The starting design is a 117-residue nanobody directed at a DUF960 family protein from Agrilactobacillus, or possibly one domain of it. All structures and outcomes here are computed predictions, not measurements.

Target sequence: MSEPENIVSHAVAYATPHFFIQLLWTYIESLQLENVRPADIQYFSICQKHDLCTIQLDQQTPKVHFKWQIKLINDQLQLPENLVLVNQDQRHILCLPHEVAEYQDFN

Starting nanobody: EVQLVESGGGLVQPGGSLRLSCVGSGRFSNSNDLGWYRQAPGQEPEFLARILLGDGTYYADSVKGRFTISRDLAKSTVYLQMDYLKPEDTAVYYCNAYDMSTKTRAWGQGTQVTVSS

Predicted starting complex, target first:
């Protein structure tokens, strides 16, 4: 059986360097190796100060918080400050906060 | 083929320090996901720390502030600096690498750390 599909919204793909998107997928997969069950919605907060980038992930059910700090080669890189991961049965959608309603099922 | 070799374990007194090393070869010489675990007899392996793509690090709460993961890419080596060691840290310590493309893990043979007064 194939793995769930990782999807990036057009807006995120446009606003975010490809290597950073790949980095986020790597971090999410690593948490699942440690038996962290992903919530339906996970929130990324990204803060860059000079060459230090702090990435935080929050979810409610189960309630967890993760924090990573990385050093970026390009300290002028423009990164989104907030991203949302919408987790569904067969896909994971990385999108902007205002796009979440577009991907959630109603009912 | 995958090889991970740990070293640096030993006997240390409480409050002491050790630095563990793990040398990777093959596809794991520059892995994007390396970690340290430990296992005491009769227990499940315990996650300690990971270093990921971009040198992002993540620690178990039990070792935050005492353990530091790092790596030297030129030597294909990941380190675990362990400070303020306690008897409860006594275990076999394992290096682990994860290959996202094949969904496979590699484990080293382990190095014994004993913290005893």

Residues are numbered sequentially along each chain, not by an antibody scheme. The nanobody sits on a helical stretch of the target running from Leu23 to Glu34, with CDR2 reaching a nearby strand at Phe66 and CDR3 gathered around Glu29. The target's Glu34 meets four nanobody residues: Tyr37, Phe47, Arg50 and Arg105. Each variant changes one nanobody residue in the template, the best design so far.

## Variant 1: Gly56 to Ala

Problem: What does adding a methyl group at this CDR2 position do?

Solution: The change is predicted to be neutral, so the template stays. Gly56 makes a backbone hydrogen bond to the target's Tyr27, whereas Ala packs on Tyr27 and Trp68. Nanobody Leu53 gains packing, while Tyr37 and Arg50 each lose a contact. The gains and losses seem to cancel.

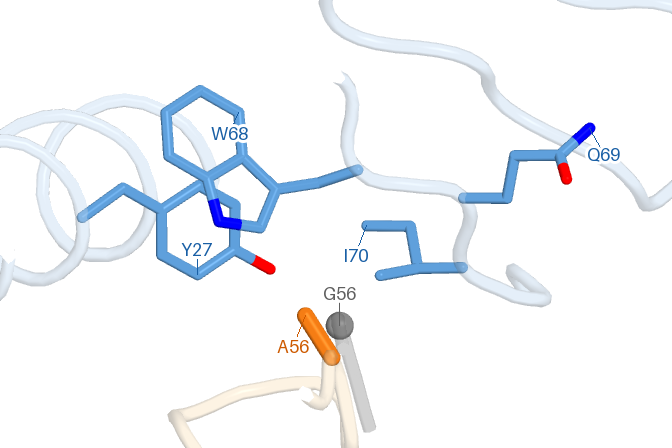
Gly56 to Ala near the target's Tyr27 and Trp68, with the old residue gray, the new one orange and the target blue. Each close-up shows one of several predicted models, with close polar atoms joined by dashes; a bond that most other predictions lack is treated as absent in the text.

## Variant 2: Gly54 to Tyr

Problem: How does an aromatic ring fare in place of another CDR2 glycine?

Solution: It is predicted to be beneficial, and Tyr54 enters the template. Glycine only grazes the target's Leu23, Ile70 and Lys71. Tyrosine packs on Phe19, Leu23, Ile70 and Leu72, probably covering a hydrophobic patch between helix and strand that glycine leaves unused.

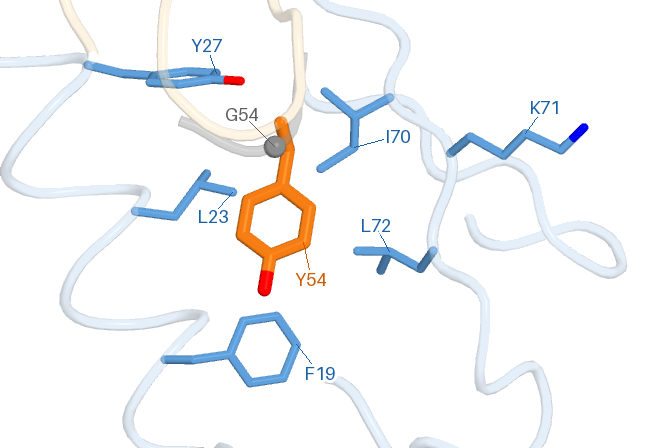
Gly54 to Tyr with the target's Phe19, Leu23, Ile70 and Leu72.

## Variant 3: Gly56 to Ala

Problem: With Tyr54 in place, what does alanine do at position 56?

Solution: The prediction is again neutral, and Gly56 remains. Packing on the target's Tyr27 and Trp68 once more replaces the backbone hydrogen bond, apparently an even trade.

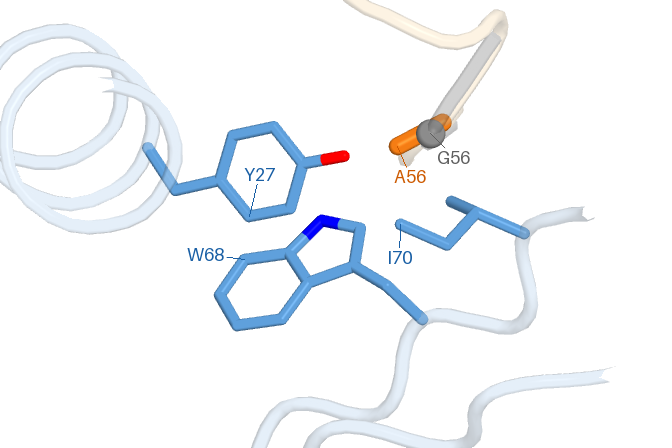
Gly56 to Ala beside the target's Tyr27, Trp68 and Ile70.

## Variant 4: Tyr58 to Arg

Problem: What follows when this CDR2 ring gives way to a positive charge?

Solution: The change is predicted to be deleterious and is dropped. Tyr58 hydrogen-bonds to the target's Ser30 and packs on Leu31, Glu34 and Phe66. The Arg variant has no reliable modelled pose, so its contacts are unknown. In this template, those tyrosine contacts may be hard to replace.

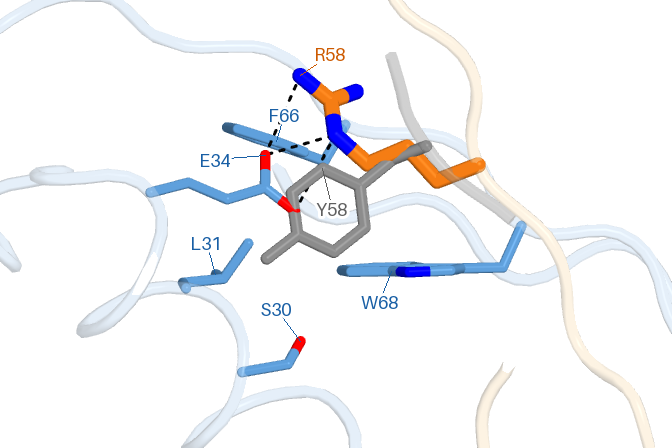
Tyr58 to Arg with the target's Ser30, Leu31, Glu34 and Phe66.

## Variant 5: Lys103 to Tyr

Problem: How does CDR3 respond to exchanging a charge for a ring?

Solution: The predicted effect is deleterious, so Lys103 stays. Lysine forms a salt bridge with the target's Glu29, which tyrosine hardly reaches. Losing the charge pair probably outweighs the packing that nanobody Tyr58 gains on the target's Trp68.

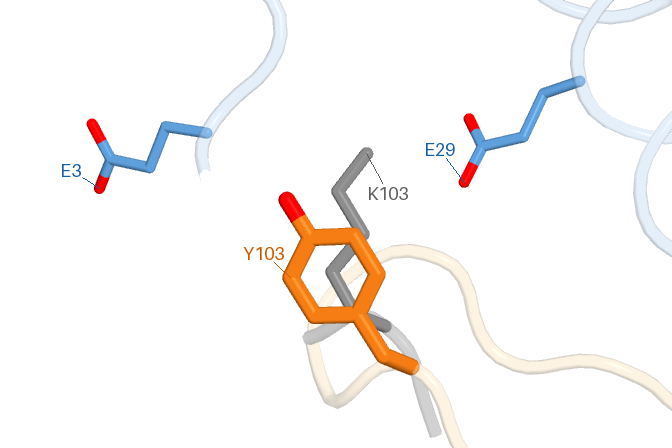
Lys103 to Tyr near the target's Glu3 and Glu29.

## Variant 6: Met100 to Leu

Problem: What happens when one hydrophobic side chain replaces another in CDR3?

Solution: Leucine is predicted to be deleterious and is not kept. Met100 packs on the target's Thr26 and Glu29, but Leu retains only Glu29, although nanobody Lys103 picks up packing on Glu3. The shorter, branched chain may follow the helix less well.

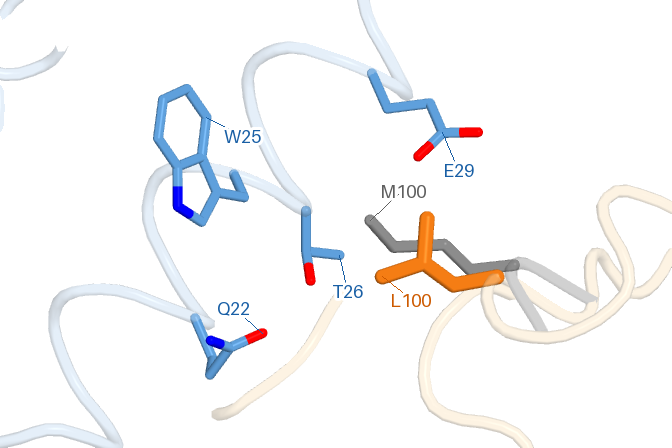
Met100 to Leu beside the target's Thr26 and Glu29.

## Variant 7: Leu53 to Phe

Problem: What is the effect of a larger hydrophobic residue at this CDR2 position?

Solution: It is predicted to be strongly deleterious, and Leu53 remains. Leucine packs on the target's Leu23 while its backbone hydrogen-bonds to Tyr27. With Phe, the complex cannot be modelled with confidence. A rigid ring may fit poorly against the helix.

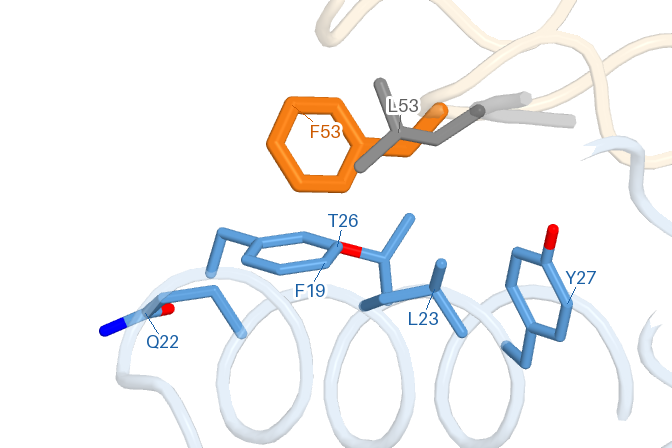
Leu53 to Phe with the target's Leu23, Thr26 and Tyr27.

## Variant 8: Gly56 to Trp

Problem: How does the largest side chain fare at this CDR2 glycine?

Solution: The prediction is strongly deleterious, leaving the template unchanged. Gly56 lies close enough to the target's Tyr27 for a backbone hydrogen bond, and no dependable pose emerges with Trp. Space for an indole ring is probably lacking.

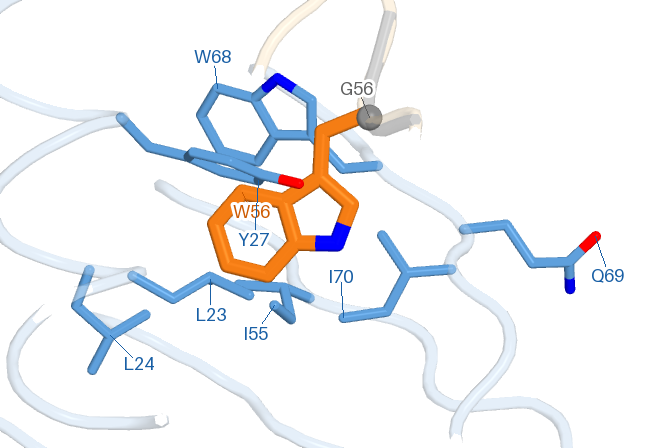
Gly56 to Trp, laid onto the template's pose, with the target's Tyr27, Trp68 and Ile70.

## Variant 9: Gly56 to Arg

Problem: And what of a flexible, charged side chain there?

Solution: Arginine is also predicted to be strongly deleterious and is discarded. Glycine's hydrogen-bonded arrangement gives way to an uncertain pose. Both bulk and charge may be unwelcome beside the target's aromatic Tyr27 and Trp68.

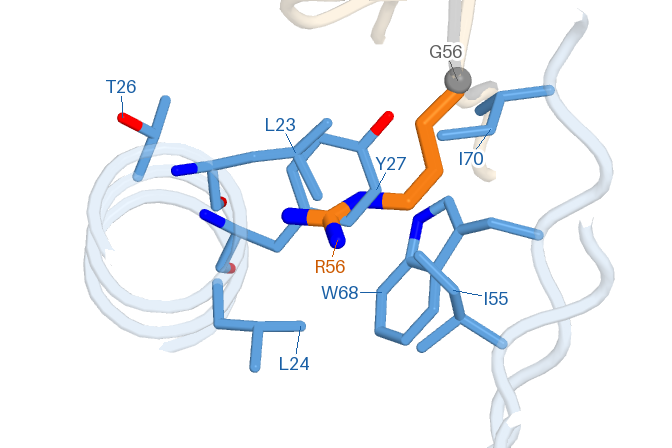
Gly56 to Arg, overlaid on the template's pose, near the target's Tyr27, Trp68 and Ile70.

## Variant 10: Leu52 to Phe

Problem: What does an aromatic ring do at this other CDR2 leucine?

Solution: A strongly deleterious effect is predicted, so Leu52 stays. Leucine packs on the target's Tyr27 and Ser30, whereas the Phe variant cannot be placed reliably. The fit against the helix may already be snug.

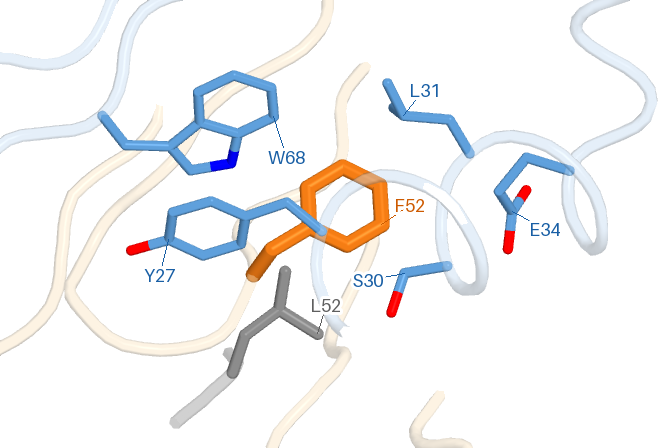
Leu52 to Phe beside the target's Tyr27, Ser30 and Leu31.

## Variant 11: Met100 to Arg

Problem: How does a long, positive side chain compare with methionine in CDR3?

Solution: It is predicted to be deleterious, and Met100 is retained. Arginine keeps the packing on the target's Thr26 and Glu29 but forms no salt bridge, and nanobody Asp33 loses its hydrogen bond to the target's Ser30. The charge seems to bring no compensation.

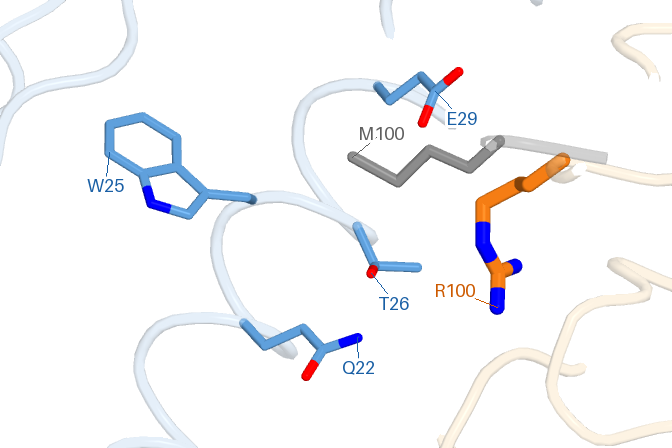
Met100 to Arg with the target's Thr26 and Glu29.

## Variant 12: Arg105 to Gln

Problem: What happens when this CDR3 residue becomes shorter and uncharged?

Solution: The change is predicted to be beneficial, and Gln105 joins the template. Arg105 forms a salt bridge with the target's Glu34, while Gln packs on Leu33. Nanobody Arg50 makes the same switch. Nanobody Thr57 gains a backbone-to-backbone hydrogen bond with the target's Gln69, and Tyr58 gains a hydrogen bond to Glu34. Packing on the target's Ser30 and Leu31, by Leu52 and Tyr58 respectively, is lost. The interface appears to resettle in a way worth more than the two salt bridges.

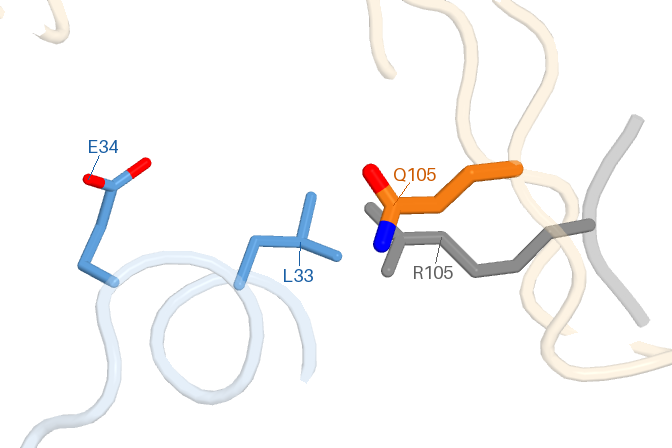
Arg105 to Gln near the target's Leu33 and Glu34.

## Variant 13: Leu53 to Thr

Problem: How does a small, polar residue serve at this CDR2 position?

Solution: Threonine is predicted to be deleterious and is set aside. Like Leu53 in this template, it packs on the target's Thr26 and makes a backbone hydrogen bond to Tyr27. Nanobody Tyr58 loses its hydrogen bond to Glu34, but the local contacts do not explain the result.

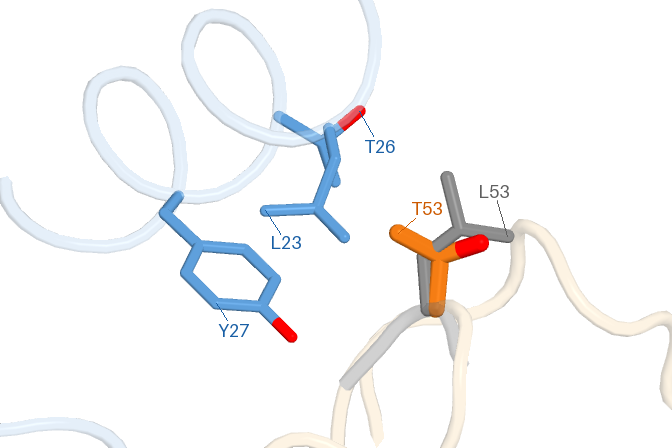
Leu53 to Thr with the target's Leu23, Thr26 and Tyr27.

## Variant 14: Tyr54 to Arg

Problem: What does a charge do in place of the CDR2 ring introduced earlier?

Solution: The predicted effect is strongly deleterious, so Tyr54 stays. Tyrosine packs on the target's Phe19, Leu23 and Ile70, while Arg yields no trustworthy pose. This hydrophobic patch probably offers a charge nothing to pair with.

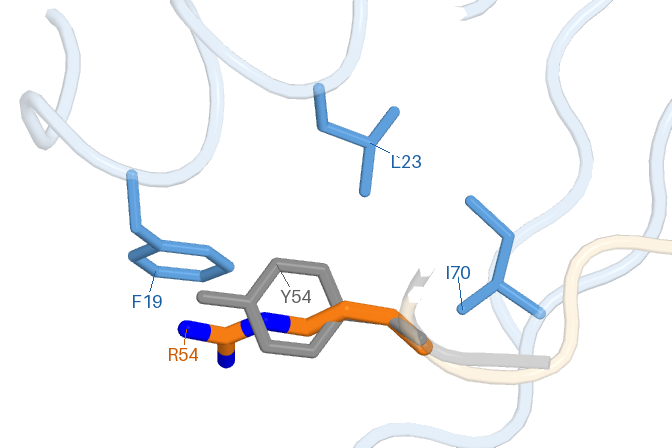
Tyr54 to Arg, placed on the template's pose, with the target's Phe19, Leu23 and Ile70.

## Variant 15: Gly56 to Tyr

Problem: How does tyrosine fare at position 56 now that Gln105 is present?

Solution: It is predicted to be strongly deleterious, and glycine is kept. The template has the backbone hydrogen bond to the target's Tyr27, but the variant's placement is uncertain. Crowding is again a plausible cause.

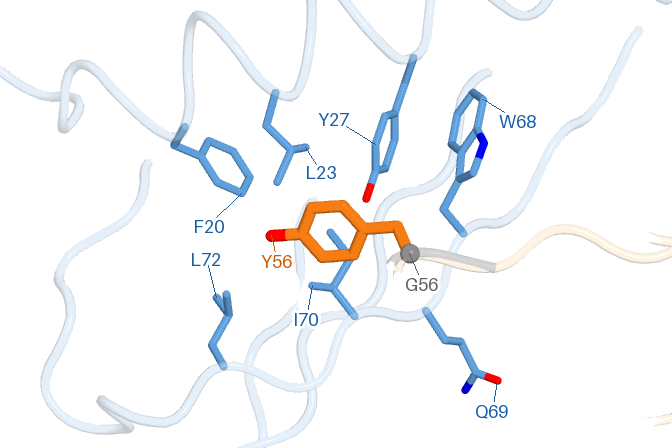
Gly56 to Tyr, laid onto the template's pose, near the target's Tyr27, Trp68 and Ile70.

## Variant 16: Tyr58 to Arg

Problem: What does arginine do at this CDR2 position in the current template?

Solution: This time the change is predicted to be strongly beneficial, and Arg58 is carried forward. Tyr58 hydrogen-bonds to the target's Glu34 and packs on Phe66 and Trp68. Arginine packs on all three and forms a salt bridge with Glu34, which loses its contacts with nanobody Tyr37 and Phe47.

Only Gln105 distinguishes this sequence from variant 4. By freeing Glu34 from nanobody Arg50 and Arg105, that change probably makes way for a new positive partner.

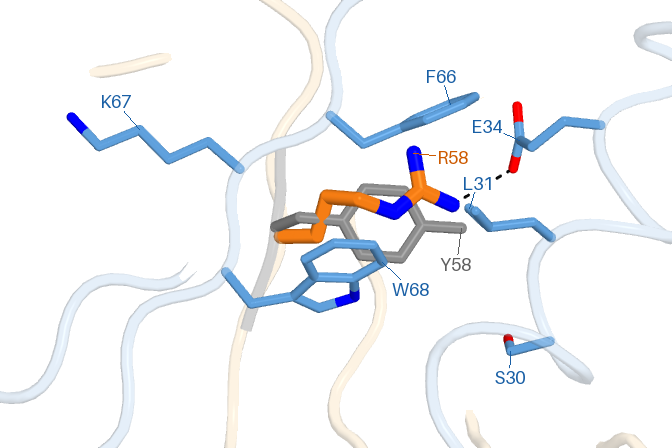
Tyr58 to Arg with the target's Glu34, Phe66 and Trp68.

## Variant 17: Leu53 to Ile

Problem: What does swapping this CDR2 leucine for its isomer do?

Solution: The swap is predicted to be deleterious, so Leu53 remains. Isoleucine keeps the packing on the target's Thr26 and the backbone bond to Tyr27, and also packs on Tyr27. Nanobody Arg58 gains the target's Lys67, but Tyr54 loses Ile70. Branching next to the backbone, shared with threonine, may unsettle the loop.

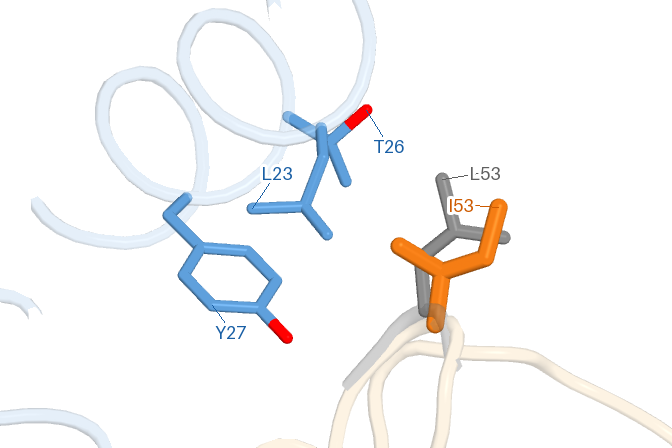
Leu53 to Ile beside the target's Leu23, Thr26 and Tyr27.

## Variant 18: Gly56 to Tyr

Problem: With Arg58 in place, how does tyrosine fare at position 56?

Solution: The prediction is deleterious, and Gly56 stays. Tyrosine now packs on the target's Tyr27, Trp68 and Ile70, replacing glycine's backbone hydrogen bond. Nanobody residues 52 to 54 shift their packing, and Thr57 loses its backbone bond to the target's Gln69. The ring seems to fit only by displacing the loop.

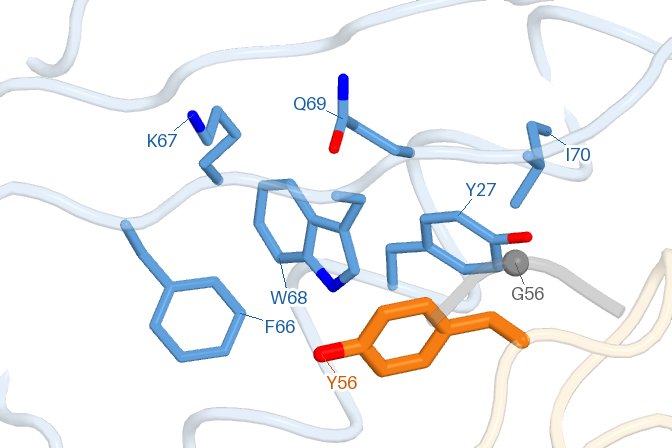
Gly56 to Tyr with the target's Tyr27, Trp68, Gln69 and Ile70.

## What the target wants

The best design is variant 16, combining Gly54 to Tyr, Arg105 to Gln and Tyr58 to Arg. It is predicted to be a large improvement on the start, with a confidently modelled interface.

Final nanobody: EVQLVESGGGLVQPGGSLRLSCVGSGRFSNSNDLGWYRQAPGQEPEFLARILLYDGTRYADSVKGRFTISRDLAKSTVYLQMDYLKPEDTAVYYCNAYDMSTKTQAWGQGTQVTVSS

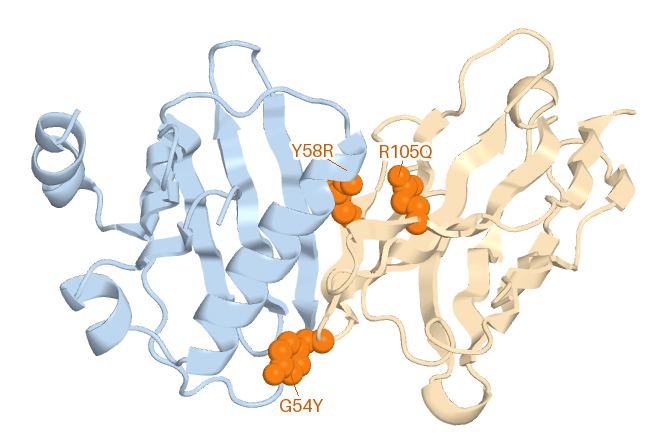
The final complex, with the target pale blue, the nanobody pale orange and the changed side chains as orange spheres.

The predictions favor a closely fitted CDR2. It takes leucines at 52 and 53 against the target's Tyr27 and Thr26, and a tyrosine at 54 over Phe19, Leu23 and Ile70. Position 56 suits glycine or alanine, and the backbone at 57 pairs with the target's Gln69. Arginine at 58 links the target's Glu34 to Phe66 and Trp68, but is favored only alongside Gln105, which packs on Leu33.

In CDR3, the predictions favor methionine at 100 along the helix and a positive lysine at 103 for the target's Glu3 and Glu29. Tyr98, never varied, contacts the target's Glu29, Gln32 and Leu33.

They disfavor bulk at nanobody position 56, phenylalanine at 52 or 53, threonine or isoleucine at 53, arginine at 54 or 100, leucine at 100 and tyrosine at 103. The target's Glu34 appears best served by one well-placed arginine.